The target is orotidine-5'-phosphate decarboxylase, an enzyme of pyrimidine biosynthesis, from a Chloroflexota bacterium. Its sequence, possibly one domain of the protein, is: MDNTMRAYARALFQTLAMDAATVSPYLGGDSIEEFSRFEDRGVYVVCRSSNPGAEDLQHLDARGEPIFLHVAGLAEKLNRHGNIGLVVGATAPEAIADVRRASKLPFLIPGIGAQGGDLSGAVKAAWNGDRASALLSASRSIMFDRNPGRAAETLRTQINSVISTLTP

The starting design is a 71-residue minibinder: SDFEERYRAASEIIKEYDKENIEVLLSAALGGGAEITADVDDPENMRKVGELARRLRELGFAVFIDLDSSQ

Backbone model:
């Protein structure tokens, strides 16, 4: 199992030169570390996904906390090279706030717009004082707009507007 | 603007690929990122992903691969 993850990490980071990968926490920290040992590459651990099925396991209670908070703690422990972040879906804004209270790691936030995620709420919940604290994914329908450049600029302007309300 | 043109060019590149086997999400924060979701066990998908990633990196995008793509 570790040999399979090692082969994937080499193929993605060395052969294909990917800048980052999203990875499952399910197989544990040794699996995640096969990716994070590539110190110049990003690794986003799936903490709380944006799909409806996220509630099947990620919200189960373990010792008084949902499993997704234990994943955040594991990622913090594994972040020896400063290259680990967390996937936290926009469709669960309370989970975004919960994970932010537990971790200052950068977030990758899927589910904005097309899945019903609230952009303003997600940005506010994820903000840790650093503009690099969150990367918000746009839906394919937004990016395939008749004018994709304008759609992207609109999203950037909306994000910046929300952030301006959070600074003193 | 250079920002708007970059995303327009990225959209044109993405349209050249088989949408049924490769999904791309673009972000507008932090200078631009592209998240690719594909079946990593299919050699033809991985060839297309490598080509797509190179072209998007040439436009200045940080390219992410989603290994947890059961969504």
């Amino acid at each position: 199992m570790d040999n399979t993850m090692r082969a994937y990490a080499r193929a993605l980071f060395q052969t294909l030169a990917m800048d980052a990968a999203t990875v499952s926490p399910y197989l544990g920290g040794d699996s995640i570390e096969e990716f994070s040992r590539f110190e110049d590459r990003g690794v986003y651990v799936v903490c709380r996904s944006s799909n409806p099925g996220a509630e099947d396991l990620q919200h189960l209670d373990a010792r008084g906390e949902p499993i997704f908070l234990h994943v955040a703690g594991l990622a913090e422990k594994l972040n020896r090279h400063g290259n680990i972040g967390l996937v936290v879906g926009a469709t669960a804004p309370e989970a975004i706030a919960d994970v932010r209270r537990a971790s200052k790691l950068p977030f990758l936030i899927p589910g904005i717009g097309a899945q019903g995620g609230d952009l303003s709420g997600a940005v506010k919940a994820a903000w840790n004082g650093d503009r690099a604290s969150a990367l918000l994914s746009a839906s394919r329908s937004i990016m395939f707009d008749r004018n994709p450049g304008r759609a992207a600029e609109t999203l950037r302007t909306q994000i910046n507007s929300v952030i301006s309300t959070l600074t003193p | 603007s250079d920002f708007e043109e970059r995303y327009r060019a990225a959209s044109e590149i993405i349209k050249e690929y088989d949408k049924e086997n490769i999904e791309v999400l673009l972000s507008a924060a932090l200078g631009g990122g592209a998240e690719i979701t594909a079946d990593v066990d299919d050699p033809e998908n991985m060839r297309k992903v490598g080509e797509l990633a190179r072209r998007l990196r040439e436009l200045g995008f940080a390219v992410f691969i989603d290994l947890d793509s059961s969504q």

The site has two main parts. One is the target's strand at Ala20–Thr22, beside hydrophobic Leu12, Leu16 and Met18. The other runs from its Leu135–Ser137 strand to the helices carrying Met143 and Arg156. All structures and binding effects here, however plausible, are computed rather than measured. Every mutation is in the binder, and each step is compared with the running best.

## Step 1: Leu25

The mutation p.Leu25Arg replaces a leucine on the binder's first strand that packs against the target's Ser139 and Arg140. Computed binding goes up sharply, and this becomes the running best. Arg25 touches only Ser139, so the contacts do not explain the gain; a polar side chain may simply suit these polar surroundings.

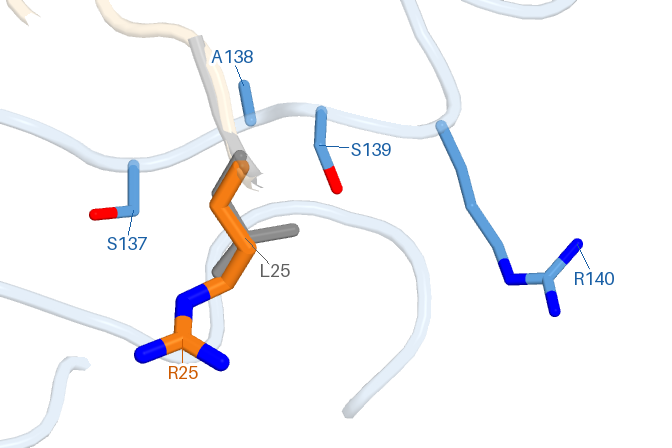
The mutation p.Leu25Arg near the target's Ser139 and Arg140, with the old side chain gray, the new one orange and target residues blue. Each close-up shows one of several predicted models, with close polar atoms joined by dashes; the text goes by what most predictions agree on, which may be fewer bonds.

## Step 2: Leu30

In p.Leu30Asp, the outgoing loop leucine rests on the target's Arg131 and Ala132. The change is predicted to improve binding and is kept. Asp30 forms a salt bridge with the target's Arg156, suggesting that a carboxylate suits this arginine-flanked spot better than a hydrocarbon.

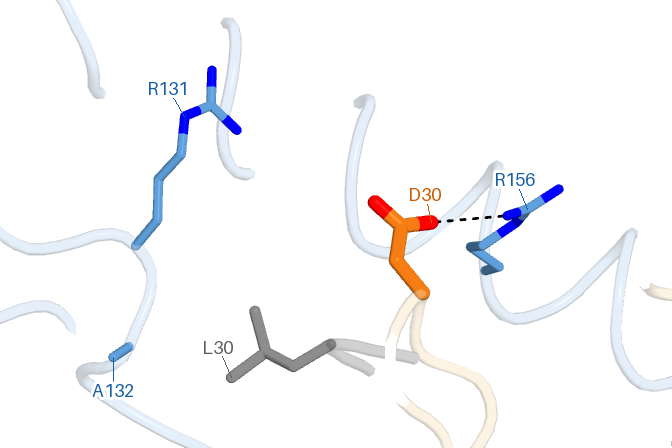
The mutation p.Leu30Asp with the target's Arg131, Ala132 and Arg156.

## Step 3: Ser11

Ser11, on the binder's first helix, hydrogen-bonds to the target's Met143 backbone and touches Pro148; p.Ser11Ala removes its hydroxyl. This is predicted to be harmless but no improvement, so the running best stands. Ala11 packs against both residues, perhaps offsetting the lost bond.

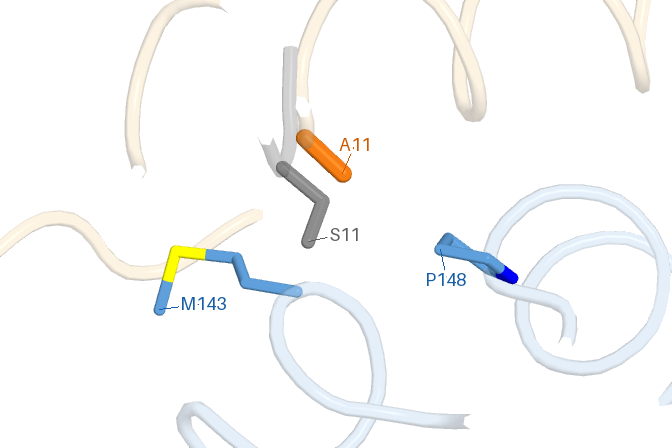
The mutation p.Ser11Ala beside the target's Met143 and Pro148.

## Step 4: Ser11, Leu26, Asp30 and Ala53

The combination p.Ser11Phe + p.Leu26Trp + p.Asp30Gln + p.Ala53Tyr alters Ser11 and Leu26, both against the target's Met143, along with Asp30, paired with Arg156, and Ala53, on Met18. The variant is predicted to bind far worse and is dropped. No reliable pose emerges. Crowding by the new rings and loss of the charge are both possible causes.

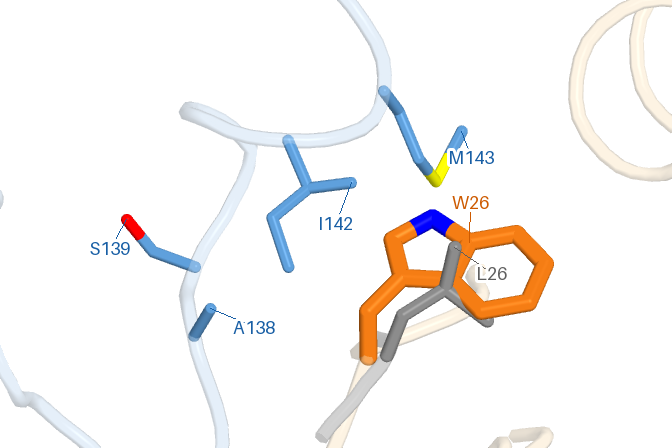
The mutation p.Leu26Trp, laid onto the earlier design's pose, near the target's Ile142 and Met143.

## Step 5: Phe3 and Ser11

In p.Phe3Tyr + p.Ser11Ala, the serine substitution returns alongside a change to Phe3, which lies on the target's Ala152, Glu153 and Arg156. Computed binding is essentially unchanged, and neither mutation is adopted. Tyr3 keeps the same partners, so the ring probably matters more than the hydroxyl.

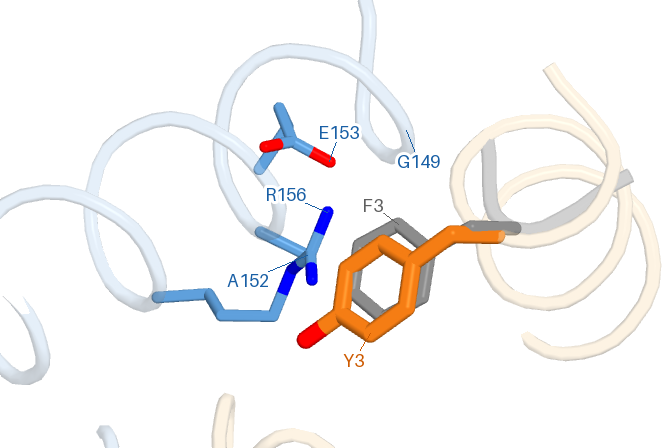
The mutation p.Phe3Tyr against the target's Ala152, Glu153 and Arg156.

## Step 6: Phe3, Asp18, Ala29 and Asp68

Next comes p.Phe3Tyr + p.Asp18Glu + p.Ala29Asn + p.Asp68Gly. Besides Phe3 on its helical patch, Asp18 grazes the target's Phe144, Ala29 grazes Leu135 and Arg156, and Asp68 rests on Val46. The set is predicted to stabilize the complex and becomes the running best.

Asn29 hydrogen-bonds to the target's backbone at Ala134 and Leu136, while the binder's Ala28 and Gly68 gain backbone bonds to the target's Leu136 and Thr22, respectively. Tyr3 packs like its predecessor, and Glu18 makes no lasting contact. Better pairing along both target strands is a plausible cause, though no mutation is isolated.

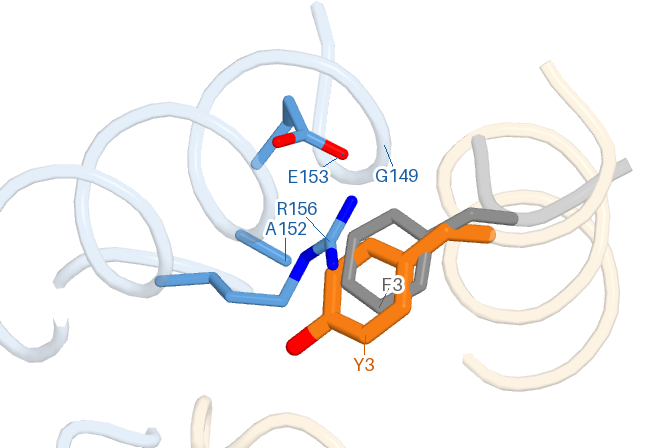
The mutation p.Phe3Tyr beside the target's Gly149, Ala152, Glu153 and Arg156.

## Step 7: Gly31 and Gly33

The pair p.Gly31Asp + p.Gly33Val replaces glycines in a loop and in the second strand, neither steadily touching the target. Computed binding goes up, and both are carried forward. Val33 packs on the target's Leu135, which Asp31 only brushes. Covering that leucine may help, as may stiffening the chain with a strand-favoring valine.

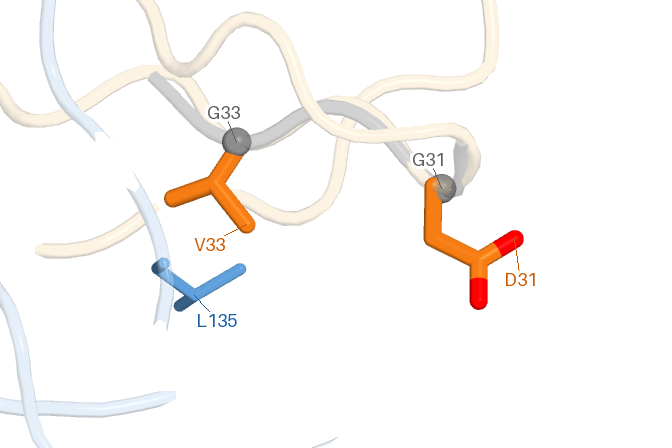
The mutations p.Gly33Val + p.Gly31Asp near the target's Leu135.

## Step 8: Asn29

With p.Asn29Tyr, a ring replaces the amide bonded to the target's backbone at Ala134 and Leu136. The mutation is predicted to impair binding and is set aside. Tyr29 keeps the Ala134 bond and adds packing on Leu136 and Ile159, but loses the Leu136 bond. Extra hydrophobic contact apparently cannot replace the amide's fit to the strand edge.

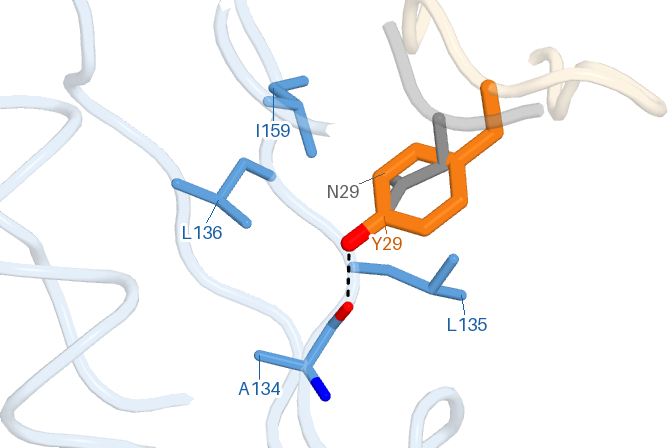
The mutation p.Asn29Tyr with the target's Ala134, Leu135, Leu136 and Ile159.

## Step 9: Leu26 and Asp66

In p.Leu26Glu + p.Asp66Gln, the leucine being replaced packs on the target's Ile142 and makes backbone bonds to Ala138 and Ser139; the aspartate touches Thr22. Computed binding goes down, so the running best stays. Glu26 gains hydrogen bonds to the target's Ser141 and the backbone of Ile142 and Met143, while Gln66 still touches Thr22. Burying a charge among hydrophobic side chains may cost more than those bonds return.

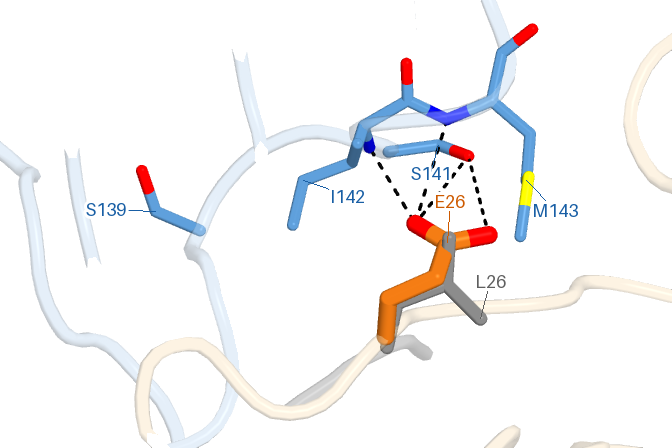
The mutation p.Leu26Glu among the target's Ser139, Ser141, Ile142 and Met143.

## Step 10: Tyr3

The mutation p.Tyr3Gln removes the ring lying across the target's Ala152, Glu153 and Arg156. It is predicted to be harmful and is not retained. Gln3 merely grazes Arg156. Since phenylalanine and tyrosine perform similarly, this helix face seems to want a broad, flat side chain.

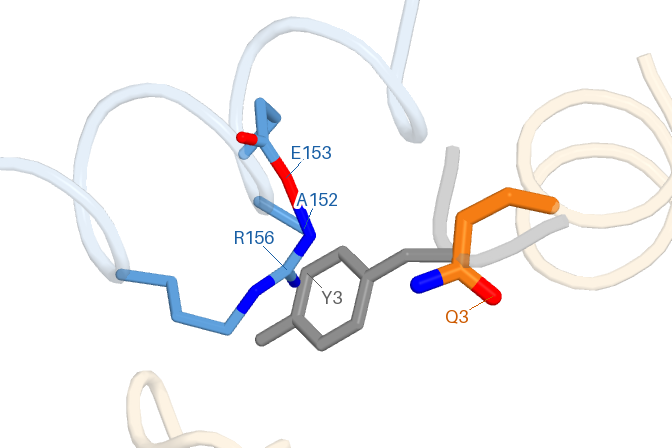
The mutation p.Tyr3Gln facing the target's Ala152, Glu153 and Arg156.

## Step 11: Glu35, Arg57, Phe64 and Leu67

The set p.Glu35Asn + p.Arg57Ala + p.Phe64Tyr + p.Leu67Tyr changes Glu35 and Arg57, which hydrogen-bond to the target's Thr22 and Ala17 backbone, respectively. It also changes Phe64, packed against the target's Ala20, Tyr44 and Leu135, and Leu67, against Tyr8, Leu12 and Phe35. It is predicted to destabilize the complex severely and is discarded. The binder has no dependable pose, leaving the cause open; hydroxyls may fit poorly in these largely hydrophobic sites.

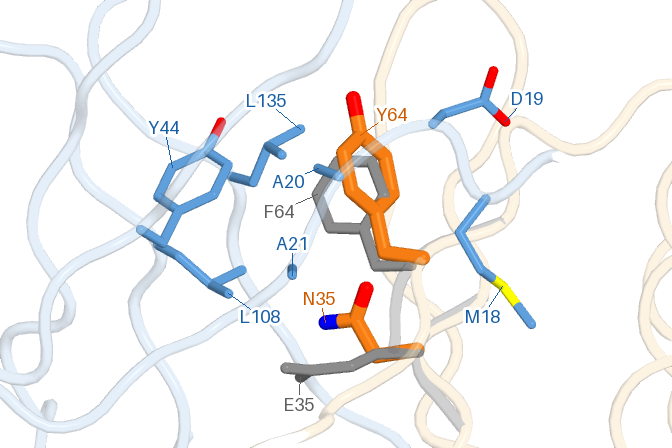
The mutations p.Phe64Tyr + p.Glu35Asn, laid onto the earlier design's pose, near the target's Ala20, Tyr44 and Leu135.

## Step 12: Met46

On the binder's second helix, p.Met46Lys replaces a methionine touching the target's Leu12 and Leu16. Computed binding holds about level, and the running best keeps methionine. Lys46 retains only the Leu16 contact, probably through its hydrocarbon stem, leaving its charge free to face water.

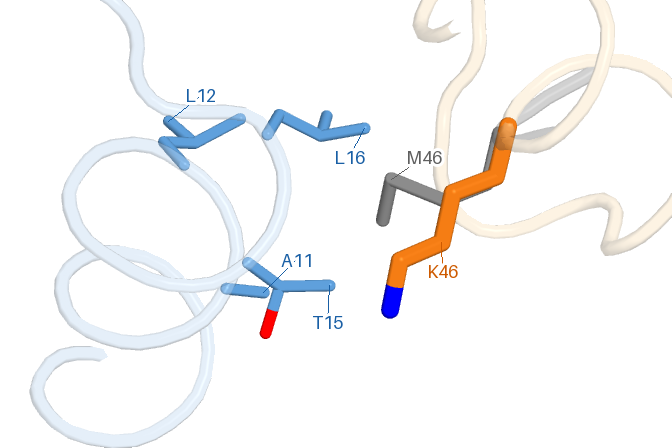
The mutation p.Met46Lys near the target's Leu12 and Leu16.

## Step 13: Glu4 and Gly68

In p.Glu4Asp + p.Gly68Asp, Glu4 starts against the target's Gly149, Arg150 and like-charged Glu153, and Gly68 starts backbone-bonded to Thr22. The variant is predicted to bind worse and is dropped. Asp4 withdraws from Glu153 and hydrogen-bonds to the Arg150 backbone; Asp68 touches Ser24 and Val46 but loses the Thr22 bond. That loss could explain the decline, although the mutations are not separated.

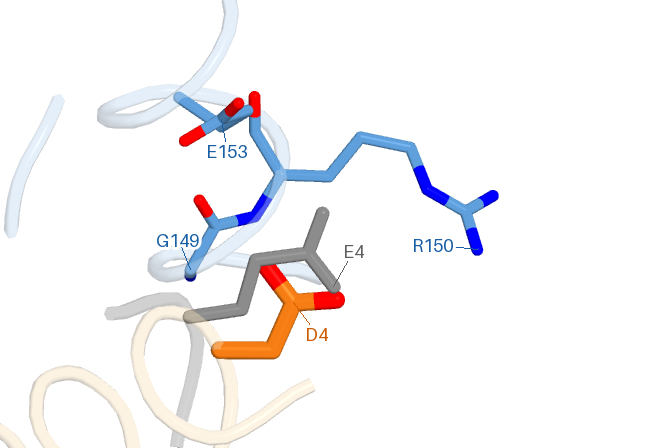
The mutation p.Glu4Asp with the target's Gly149, Arg150 and Glu153.

## Step 14: Ile14 and Arg57

The pair p.Ile14Lys + p.Arg57Tyr replaces an isoleucine packed on the target's Met143 and an arginine bonded to its Ala17 backbone. Computed binding goes down steeply, and neither is kept. The binder docks differently, with Lys14 forming a salt bridge to the target's Asp19 and Tyr57 touching Met143. The original residues may help fix its orientation.

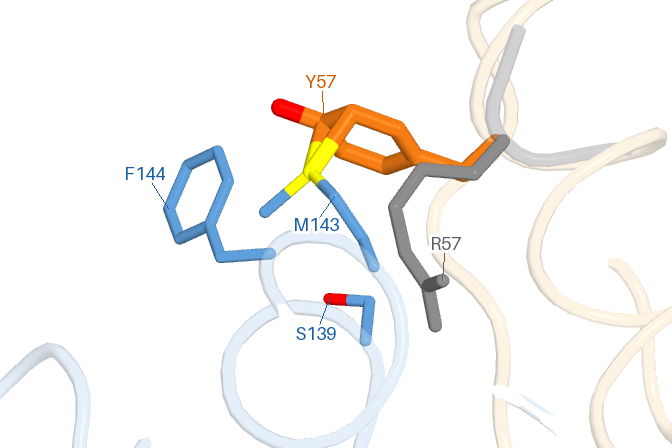
The mutation p.Arg57Tyr near the target's Ser139, Met143 and Phe144, with the old binder laid onto the new pose.

## Step 15: Tyr3, Arg25, Val33 and Phe64

The combination p.Tyr3Leu + p.Arg25Ala + p.Val33Gly + p.Phe64Leu shrinks residues that touch, in order, the target's Ala152 patch, Ser139, Leu135, and the surface spanning Tyr44 and Leu135. It is predicted to impair binding greatly and is set aside. Leu3 holds only the target's Glu153, and Ala25 still meets Ser139. Gly33 and Leu64 both leave Leu135, the latter shifting toward Thr22 and Leu108. Thinner packing in several places probably adds up.

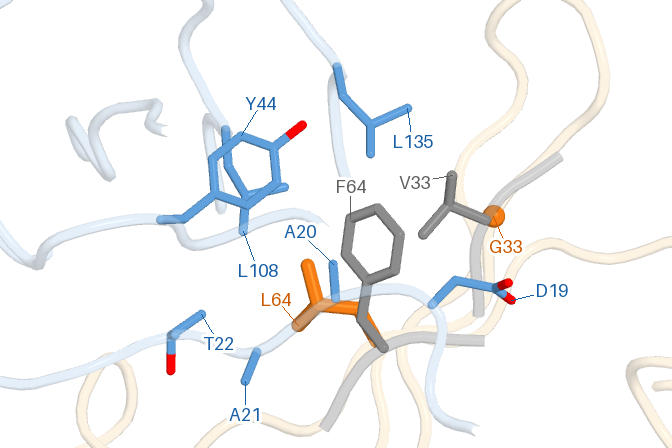
The mutations p.Phe64Leu + p.Val33Gly near the target's Thr22, Tyr44, Leu108 and Leu135.

## Step 16: Glu4, Ser27, Val40 and Gln71

In p.Glu4Tyr + p.Ser27Glu + p.Val40Ser + p.Gln71Thr, Glu4 begins against the target's Gly149, Arg150 and Glu153. Ser27 skims its Leu135–Ser137 strand, Val40 touches Tyr8, and Gln71 has no steady partner. The variant is predicted to bind much worse and goes no further. Tyr4 loses Arg150, Ser40 loses Tyr8, and Thr71 stays free. Glu27 presses on Leu135 and Ser137, where its charge may be unwelcome, but no single cause can be assigned.

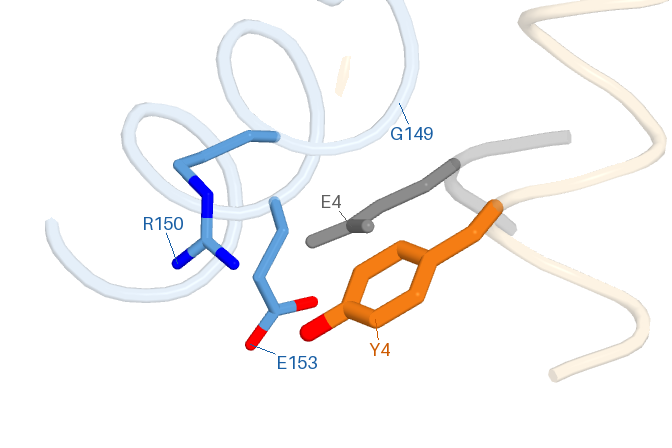
The mutation p.Glu4Tyr beside the target's Gly149, Arg150 and Glu153.

## Step 17: Leu26, Ala28, Asp30 and Gly68

The set p.Leu26Ile + p.Ala28Tyr + p.Asp30Tyr + p.Gly68Glu alters Leu26 on the target's Ile142, Ala28 on Leu155, Asp30 paired with both Arg131 and Arg156, and Gly68 bonded to Thr22. It is predicted to be very harmful, and the running best stands. Ile26 shifts to the target's Met143 and Tyr28 adds packing, but Tyr30 forfeits the salt bridges and Glu68 the backbone bond. Those polar losses may outweigh the added surface.

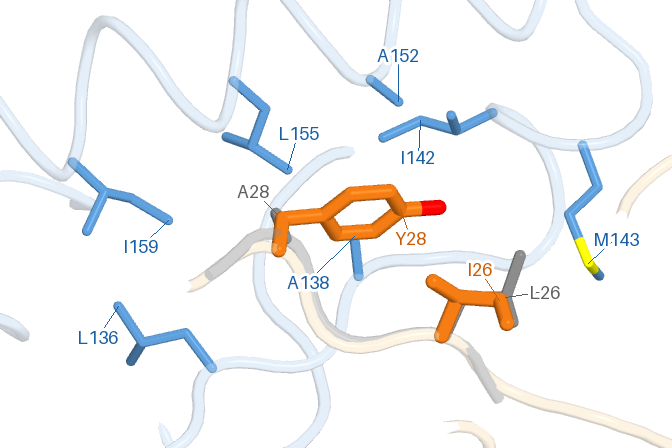
The mutations p.Ala28Tyr + p.Leu26Ile among the target's Ile142, Met143, Ala152 and Leu155.

## Step 18: Ala28 and Val63

In p.Ala28Trp + p.Val63Asp, the alanine touches the target's Leu155 and bonds to its Leu136 backbone, while the third-strand valine packs on Met18 and pairs with the Asp19 backbone. Computed binding goes down, and the pair is dropped. Trp28 extends to the target's Ser137, Ala138 and Ile142, and Asp63 keeps its pairing but sits near Asp19. Crowding, charge repulsion or both may be responsible.

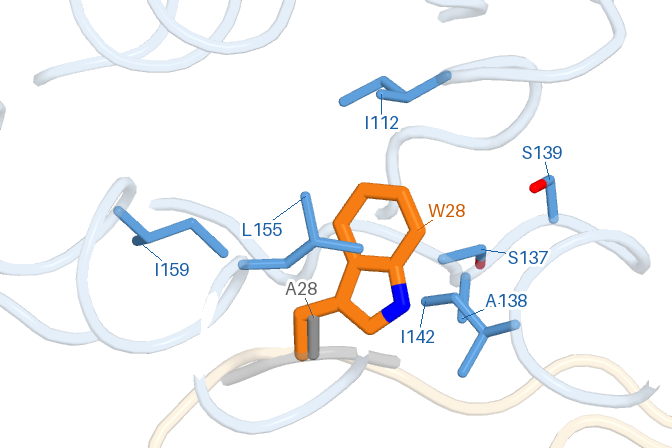
The mutation p.Ala28Trp among the target's Ser137, Ala138, Ile142 and Leu155.

## What the target wants

The overall best comes from step 7 and is predicted to bind far better than the start. It carries p.Phe3Tyr + p.Asp18Glu + p.Leu25Arg + p.Ala29Asn + p.Leu30Asp + p.Gly31Asp + p.Gly33Val + p.Asp68Gly, and its confidently modelled interface spans both parts of the site.

Its sequence is: SDYEERYRAASEIIKEYEKENIEVRLSANDDGVAEITADVDDPENMRKVGELARRLRELGFAVFIDLGSSQ

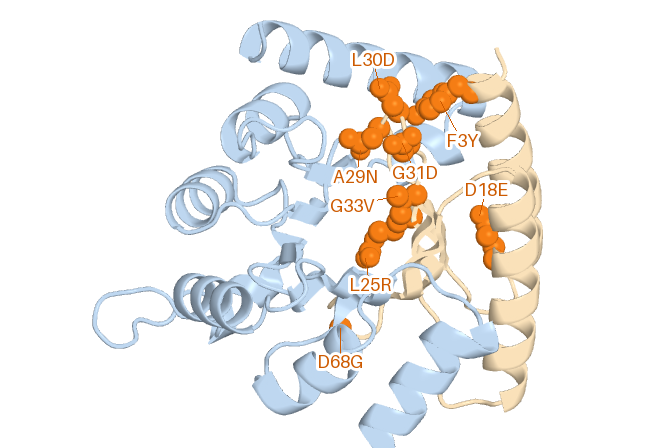
The final complex, with the target pale blue, the binder pale orange and side chains that differ from the start as orange spheres.

The predictions favor a binder that pairs with the target's backbone along both stretches: binder residues 63–68 along Asp19–Thr22, and 26–29 along Ala134–Ser139. Single mutations support an aromatic ring at binder position 3, arginine over leucine at 25, asparagine over tyrosine at 29, and aspartate at 30 beside the target's arginines. Position 11 accepts serine or alanine, and 46 accepts methionine or lysine.

Evidence from combined mutations is less certain. It favors hydrophobic Ile14, Leu26, Val33, Val63, Phe64 and Leu67 in the binder, together with small Ala28 and Gly68 and the backbone-bonding Arg57. The predictions discourage bulky rings at 28–30, acids at 26, 63 or 68, and trading a well-placed hydrogen bond or salt bridge for more packing.